Interviewer: The starting design is a 63-residue minibinder against UMP-CMP kinase from Mesangiospermae.

The target is: MWRRRLGAFLLRSPPSSSSTAASSCQHRRHHLLPREEPPALNRLARLFTSQAGSDGGNSQKPFIAFVLGGPGSGKGTQCTKIALDFGFAHLSAGDLLRHEIASGSEKGELIVDIIKEGRIVPSEITVELIRKAMEASNANKVLIDGFPRCEENRIAFERIVGREPDIVVFFDCPEDEMVKRLLGRNQGRVDDNIETIKKRLKVFESLNIPVIDYYSSRGKVRKINATGTADEIFEAVCKLFSSLRF

The binder is: SPETPEEEHTRIHILDLTWEILEDFRDELAKVKAAGNPADADYIKLLERNIKLIKEFIKKYSN

Predicted complex (target, then binder):
Amino acid sequence: MWRRRLGAFLLRSPPSSSSTAASSCQHRRHHLLPREEPPALNRLARLFTSQAGSDGGNSQKPFIAFVLGGPGSGKGTQCTKIALDFGFAHLSAGDLLRHEIASGSEKGELIVDIIKEGRIVPSEITVELIRKAMEASNANKVLIDGFPRCEENRIAFERIVGREPDIVVFFDCPEDEMVKRLLGRNQGRVDDNIETIKKRLKVFESLNIPVIDYYSSRGKVRKINATGTADEIFEAVCKLFSSLRF
Amino acid sequence: SPETPEEEHTRIHILDLTWEILEDFRDELAKVKAAGNPADADYIKLLERNIKLIKEFIKKYSN
């Protein structure tokens, strides 16, 4: 029981004390404590100043694979299989963000406040979460799943981490197939209509295609046809990953 | 109704990230419920509350 929760440490419910304090996250919104300026950005500046210490001087450079693909492309399933069969540490940007928010940490509350103020979450927050997770893993092979999502993410990663990925794996799935998978995956929740799904896919395309084009121009992109079954797709994944040198 | 390019850029980034966060919360909730561990009851409530708040934000922000 306890070890299972430690093995999924990102999923552990907040401690009992935080559950009594967690009601404060909900109540912040009702207090209407607005300032003339956006207070979330001021908190951000303080957090990055305190975290500016450099400690990643270990010269062991991990193999870094970015894994990209639209919602419904199946990339998460494939990342799980790659991590298991090829010994990669699997780092999901979305999972890291969710963990910060669900834990009620100062950084998680900051992320929520920035979003609610109608502001873009600075890429440096996400890159720092990824950098810390890479260091904590001590892995020599890392899959970074669902990041970068936009050019700002790419630029911040290269600046802060100080290197490009070794490859970018792109799960290439036609829009109509992604729509079918998203509709079939969810039980028809009220907010999961086809119009909303298509809007999500258009936003993903407008933000993510420039990133894919950038790395393609540098010879880093490896496209996987994502239209088959999970097993058929994984056959192509195995051919790619078996050919890589670590 | 004419959104400036800067406003559209901001809206698109916020929605993209918020939809991703929502999907990750939903995936976690499904996983935890499938495990069926009674000790996760408070965690399930936390996940459900966050999902509700995120959905309310997306609805208000999209309209």

How does it sit?

Designer: Every structure and binding effect here is predicted, and none is measured. The binder's first helix makes most of the contacts. Its Asp16, Glu20, Glu23 and Glu28 pair with target arginines, while its Ile12, Trp19 and Phe25 cover nonpolar surface. The second helix contributes little. This is our first working design, the best so far, against which a step is compared.

Interviewer: What happens with the binder substitutions D16A and L46G?

Designer: Asp16 forms a salt bridge with target Arg149 and lies against Val203 and Leu207, while Leu46 grazes target Ala102. The pair is predicted to be severely damaging. The binder shifts, and its Ala16 hardly reaches the target. The lost bridge may be responsible, though glycine could also loosen the second helix.

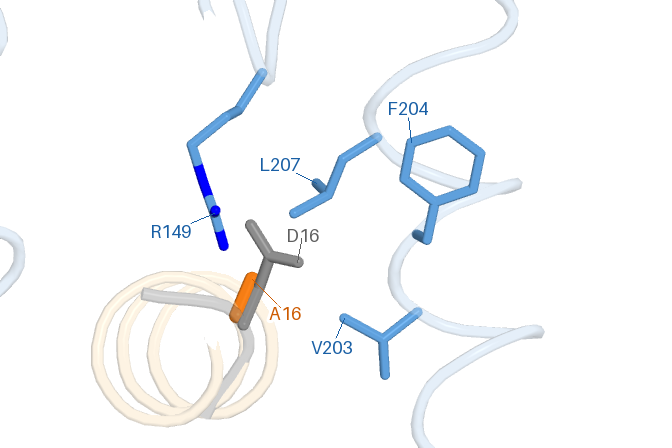
D16A is shown beside target Arg149, Val203 and Leu207, with the old side chain gray, the new one orange and target residues blue. Throughout, dashed lines are the polar contacts of just the one model drawn; the text follows the consensus of the predictions, so the two can differ.

Interviewer: And D16W with N37F?

Designer: Asp16 holds that same bridge, and Asn37 is a loop residue with no lasting target contact. The calculation strongly disfavors this step. No reliable placement emerges, perhaps because tryptophan is bulky and cannot balance the arginine's charge.

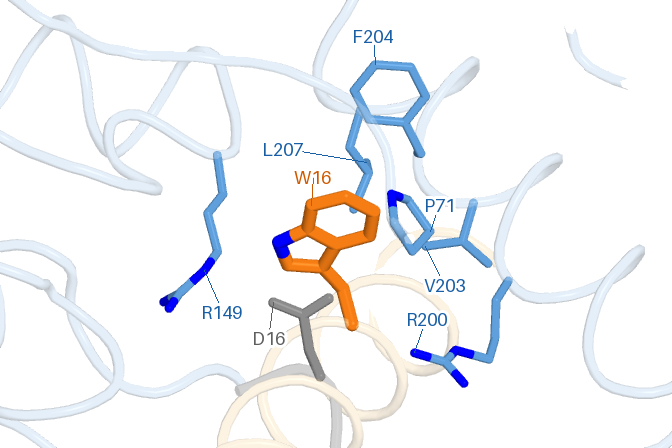
D16W is shown with target Arg149, Val203, Phe204 and Leu207.

Interviewer: What about F25Y and D40Q?

Designer: Phe25 rests on target Arg98, Ile101 and Ala102, while Asp40, in the loop, has no regular partner. The change is predicted to be damaging. Tyr25 keeps only Arg98 as the binder moves, and binder Ile21 leaves target Ile101. The added hydroxyl may suit this largely nonpolar patch poorly.

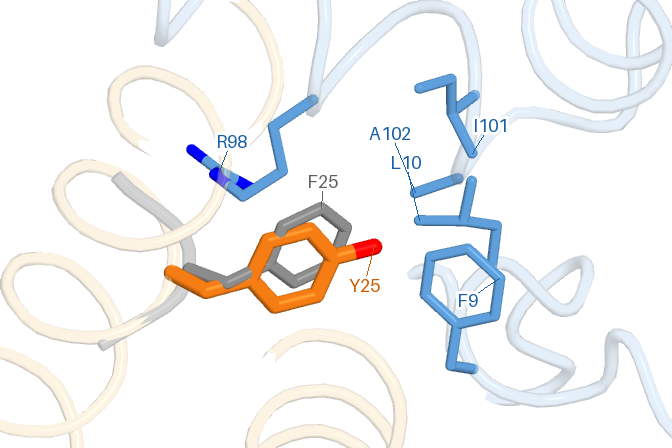
F25Y is shown with target Arg98, Ile101 and Ala102.

Interviewer: How do T10W and F25W fare?

Designer: Thr10 touches target Ile120, and Phe25 covers the patch around target Ile101. Together the substitutions are heavily disfavored. The binder finds no dependable position, so crowding by two large rings is only a guess.

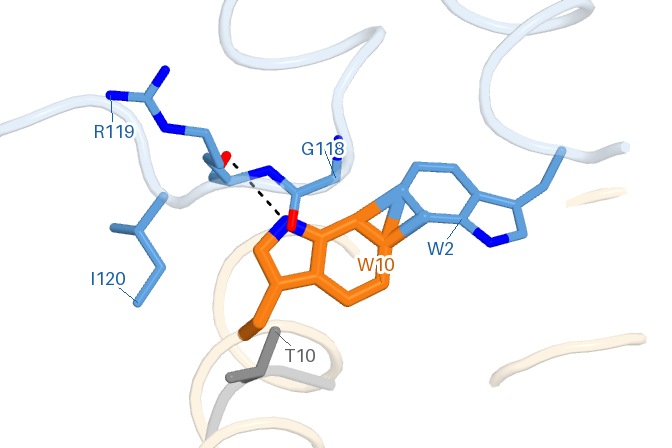
T10W is shown with target Gly118, Arg119 and Ile120.

Interviewer: What of E20R with N37S?

Designer: Glu20 lies against target Gly94 and pairs with Arg149, whereas Asn37 holds nothing steadily. The calculation disfavors the step. In the shifted complex, Arg20 comes near target Lys75 and Arg149, suggesting repulsion between positive charges.

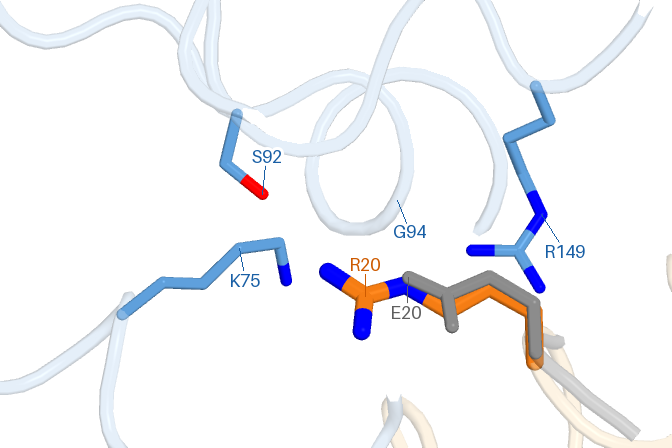
E20R is shown with target Lys75, Gly94 and Arg149.

Interviewer: And I14E together with D16A?

Designer: Ile14 leans on target Gly118 and Arg119, and Asp16 bridges to target Arg149. This is predicted to be very damaging. There is no trustworthy arrangement to inspect, but removing both a packing side chain and a charge pair is a plausible cause.

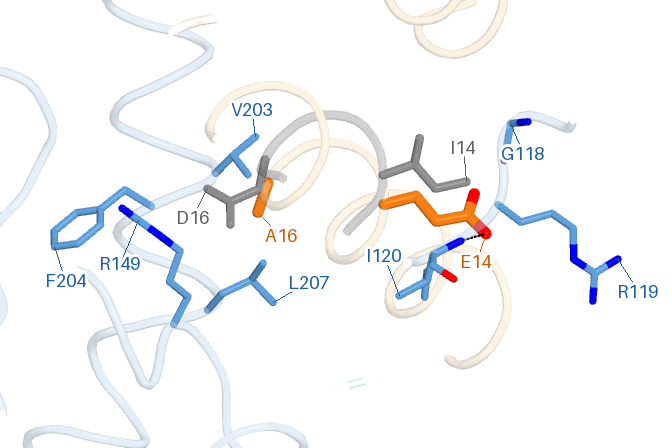
I14E and D16A are shown with target Gly118, Arg119, Arg149 and Val203.

Interviewer: What do D16Y and K55R do?

Designer: Asp16 again starts with its salt bridge, while Lys55 just brushes target Asp191. The result is strongly disfavored. The binder shifts, with Tyr16 against target Arg149, Val203, Phe204 and Leu207, and Arg55 still marginal. Extra packing apparently cannot stand in for the negative charge.

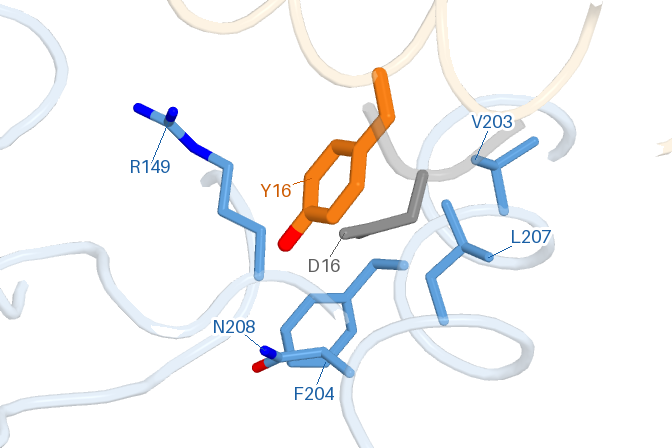
D16Y is shown with target Arg149, Val203, Phe204 and Leu207.

Interviewer: How about H9F and F25D?

Designer: His9 hydrogen-bonds to target Glu152, and Phe25 sits on target Arg98, Ile101 and Ala102. The predicted damage is large, and no convincing complex forms. Phenylalanine cannot make that hydrogen bond and aspartate covers nonpolar surface poorly, so either could contribute.

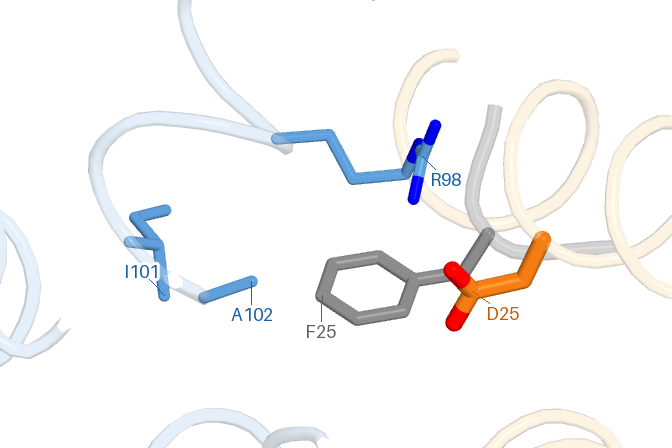
F25D is shown with target Arg98, Ile101 and Ala102.

Interviewer: And I12Q with Y43M?

Designer: Ile12 contacts target Val203 and Leu207, and Tyr43 hydrogen-bonds to target Arg98. The calculation disfavors this by a wide margin. The binder moves, Gln12 retains only Val203, and Met43 has no stable partner. Thinner hydrophobic packing may matter, but the two effects cannot be separated.

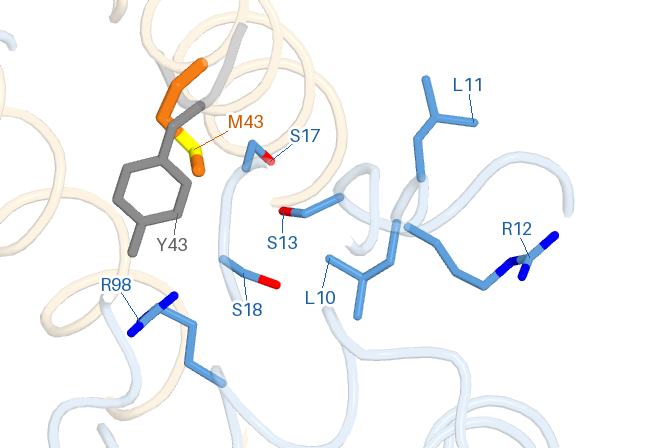
Y43M is shown with target Leu10, Leu11 and Arg98.

Interviewer: What happens with H9R and D40Y?

Designer: His9 has its hydrogen bond to target Glu152, and Asp40 has no consistent contact. The step is predicted to be damaging. Arg9 gains a salt bridge to that glutamate, Tyr40 remains unengaged, and the binder shifts. These contacts do not explain the decline.

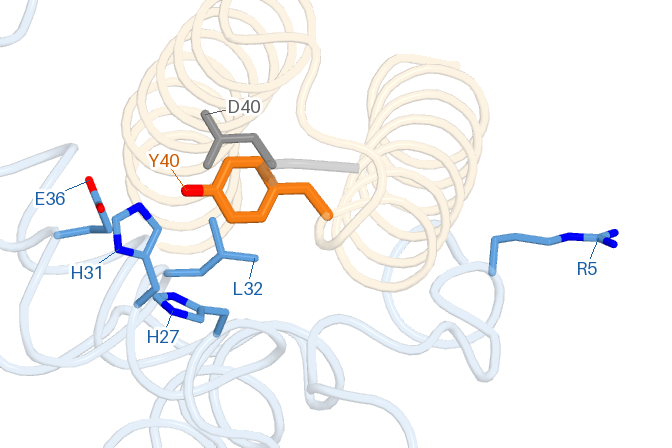
D40Y is shown with target His27, His31 and Leu32.

Interviewer: What about F25W with N37M?

Designer: Phe25 occupies the patch around target Ile101, while Asn37 has no fixed partner. This pair is disfavored. Trp25 keeps target Arg98 and Ile101 but loses Ala102. Some contacts appear elsewhere, yet binder Ile21 loses its packing and binder Glu28 its salt bridge. The larger ring may displace the helix.

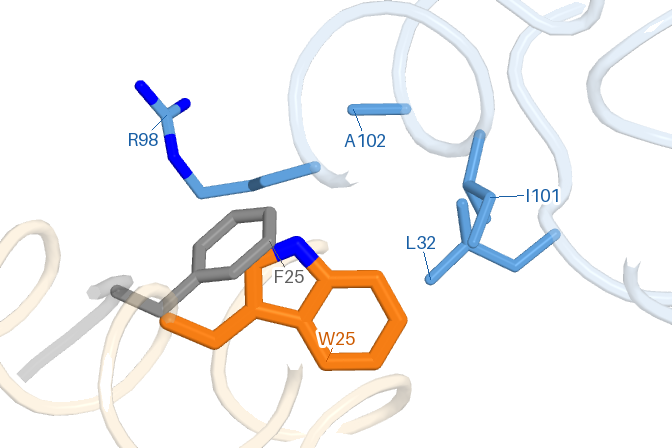
F25W is shown with target Arg98, Ile101 and Ala102.

Interviewer: And F25D with A39G?

Designer: Phe25 covers that same patch, and Ala39, in the loop, makes no persistent contact. The combination is predicted to be highly damaging. The binder's position becomes uncertain, probably reflecting the lost ring, although a floppier loop could add to it.

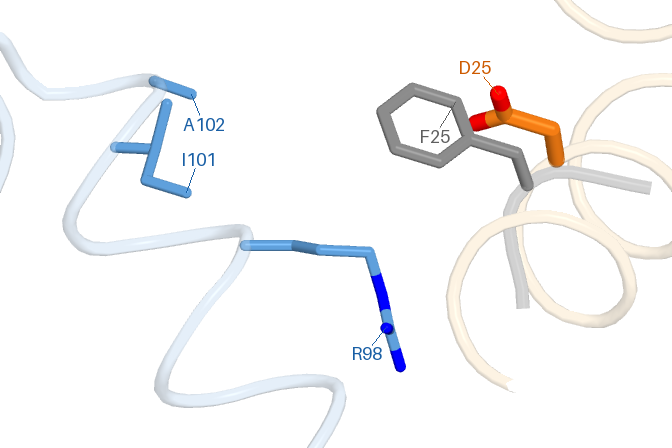
F25D is shown beside target Arg98, Ile101 and Ala102.

Interviewer: How do R26Q and F57L fare?

Designer: Arg26 bridges to target Asp191 and Asp192 but also presses against the positively charged Arg189. Phe57 touches target Ile115. The calculation strongly favors this step, and it becomes the working design. Gln26 stays against target Arg189 and hydrogen-bonds to Asp191, while Leu57 reaches target Ile115 and Lys116. As the binder resettles, its Asp27 pairs with target Arg189, and its Lys60 and Tyr61 bond to the target backbone. Relief of repulsion and a better-seated second helix are both plausible, and neither substitution is isolated.

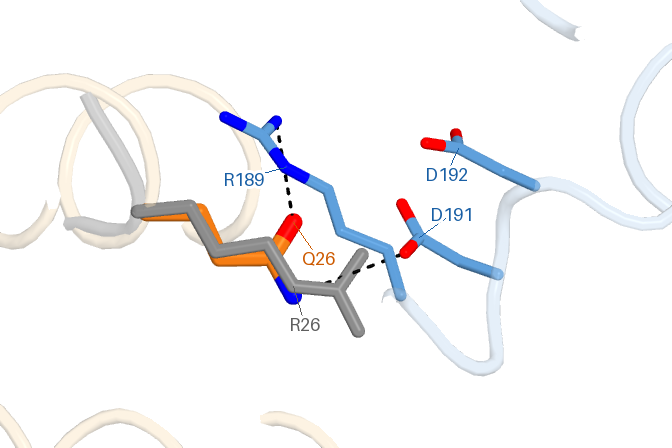
R26Q is shown with target Arg189, Asp191 and Asp192.

Interviewer: What of D24S and Q26I?

Designer: Asp24 now touches target Gly94 and bridges to Arg98, but lies near the negatively charged Asp95. Gln26 contacts target Arg189 and Asp191. The pair is predicted to be advantageous and is carried forward. Ser24 hydrogen-bonds to target Asp95, Arg98 and the Gly94 backbone. Ile26 rests on target Arg189, which gains a salt bridge with binder Glu23. Serine may help by keeping polar contacts without the repulsion, though isoleucine could share the credit.

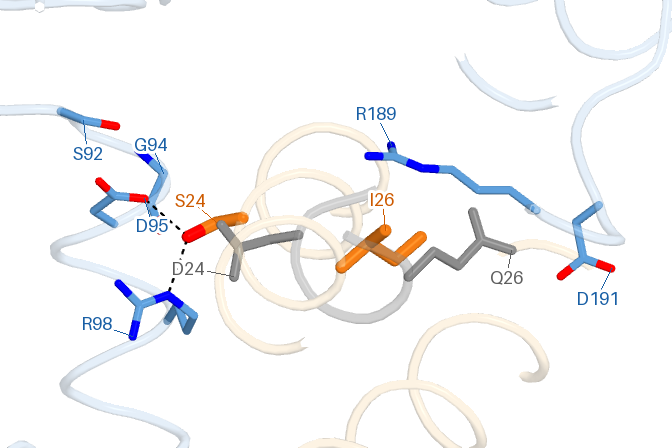
D24S and Q26I are shown with target Gly94, Asp95, Arg98 and Arg189.

Interviewer: And H13F with E20Q?

Designer: His13 nestles among target Ile120, Cys150 and Leu207, and Glu20 pairs with target Arg149. The step is predicted to be tolerated, with no clear gain, so the working design stays. Phe13 keeps those neighbors and adds target Glu152. Gln20 trades the bridge for a hydrogen bond to the backbone of target Gly146, which may compensate.

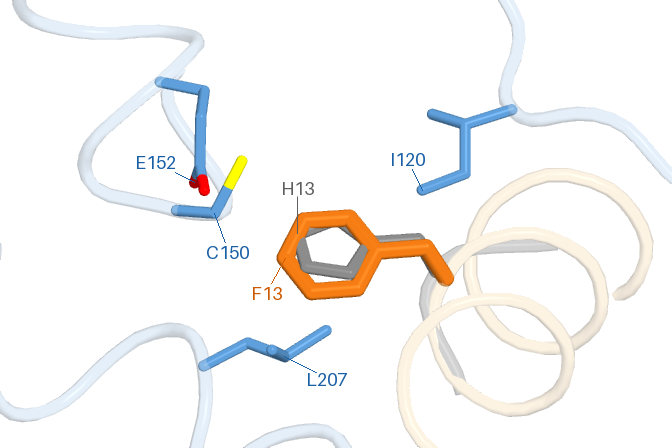
H13F is shown with target Ile120, Cys150, Glu152 and Leu207.

Interviewer: What do Y43M and K60L do?

Designer: Tyr43 now only skims target Arg98, and Lys60 bonds to the backbone of target Lys116. The calculation is about neutral, and neither substitution is kept. Met43 has no steady partner, Leu60 meets target Arg5, Leu6 and Phe9, and binder Tyr61 loses contacts. Gains and losses may cancel.

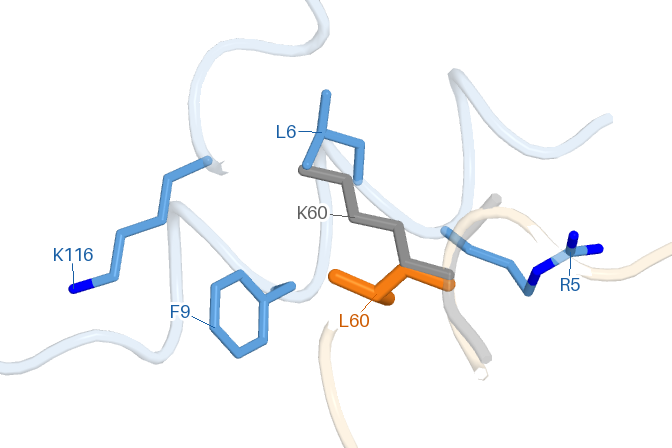
K60L is shown with target Arg5, Leu6, Phe9 and Lys116.

Interviewer: How about D16E and E20I?

Designer: Both original acids bridge to target Arg149. Their replacement is predicted to be tolerated, leaving the working design unchanged. Glu16 preserves its bridge and packing, while Ile20 simply lies against the arginine. One acid at binder position 16 seems sufficient here.

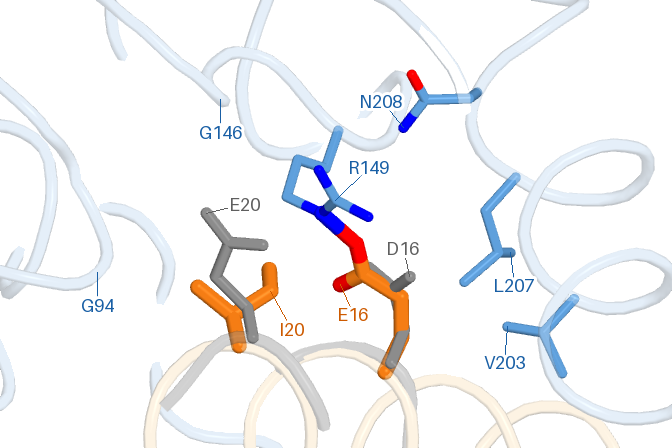
D16E and E20I are shown with target Gly94, Arg149, Val203 and Leu207.

Interviewer: Which design comes out best overall?

Designer: The one carrying D24S, R26I and F57L relative to the start. The calculation favors it strongly over the starting design and models its interface with confidence.

Its sequence is: SPETPEEEHTRIHILDLTWEILESFIDELAKVKAAGNPADADYIKLLERNIKLIKELIKKYSN

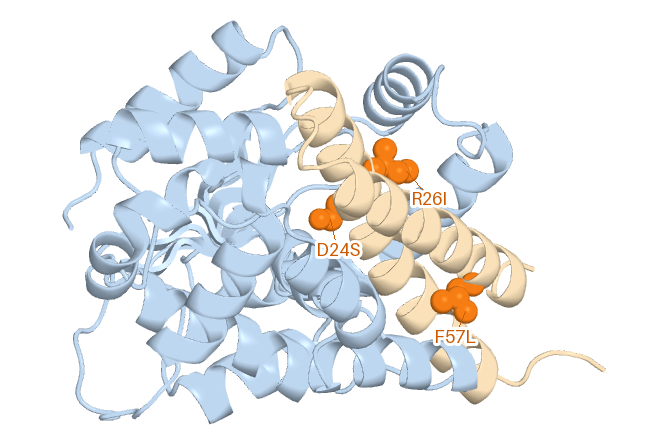
The whole final complex is shown with the target pale blue, the binder pale orange and the side chains from D24S, R26I and F57L as orange spheres.

Interviewer: So what does this target want from a binder?

Designer: The predictions favor a helix that offers acids to the target's arginines and hydrophobic groups to the surface between them. On the binder, that means aspartate or glutamate at 16 facing target Arg149, phenylalanine at 25 over target Ile101, and probably a hydrophobic residue at 12, with acids at 23, 27 and 28 making further bridges. They also favor a small neutral hydrogen-bonding residue at 24, an uncharged one at 26 and leucine at 57. Position 13 accepts histidine or phenylalanine, and 20 can be neutral.

They disfavor losing the acid at 16, placing arginine at 20, and putting tyrosine, tryptophan or aspartate at 25. Because the substitutions come in pairs, each preference for a single position remains an inference.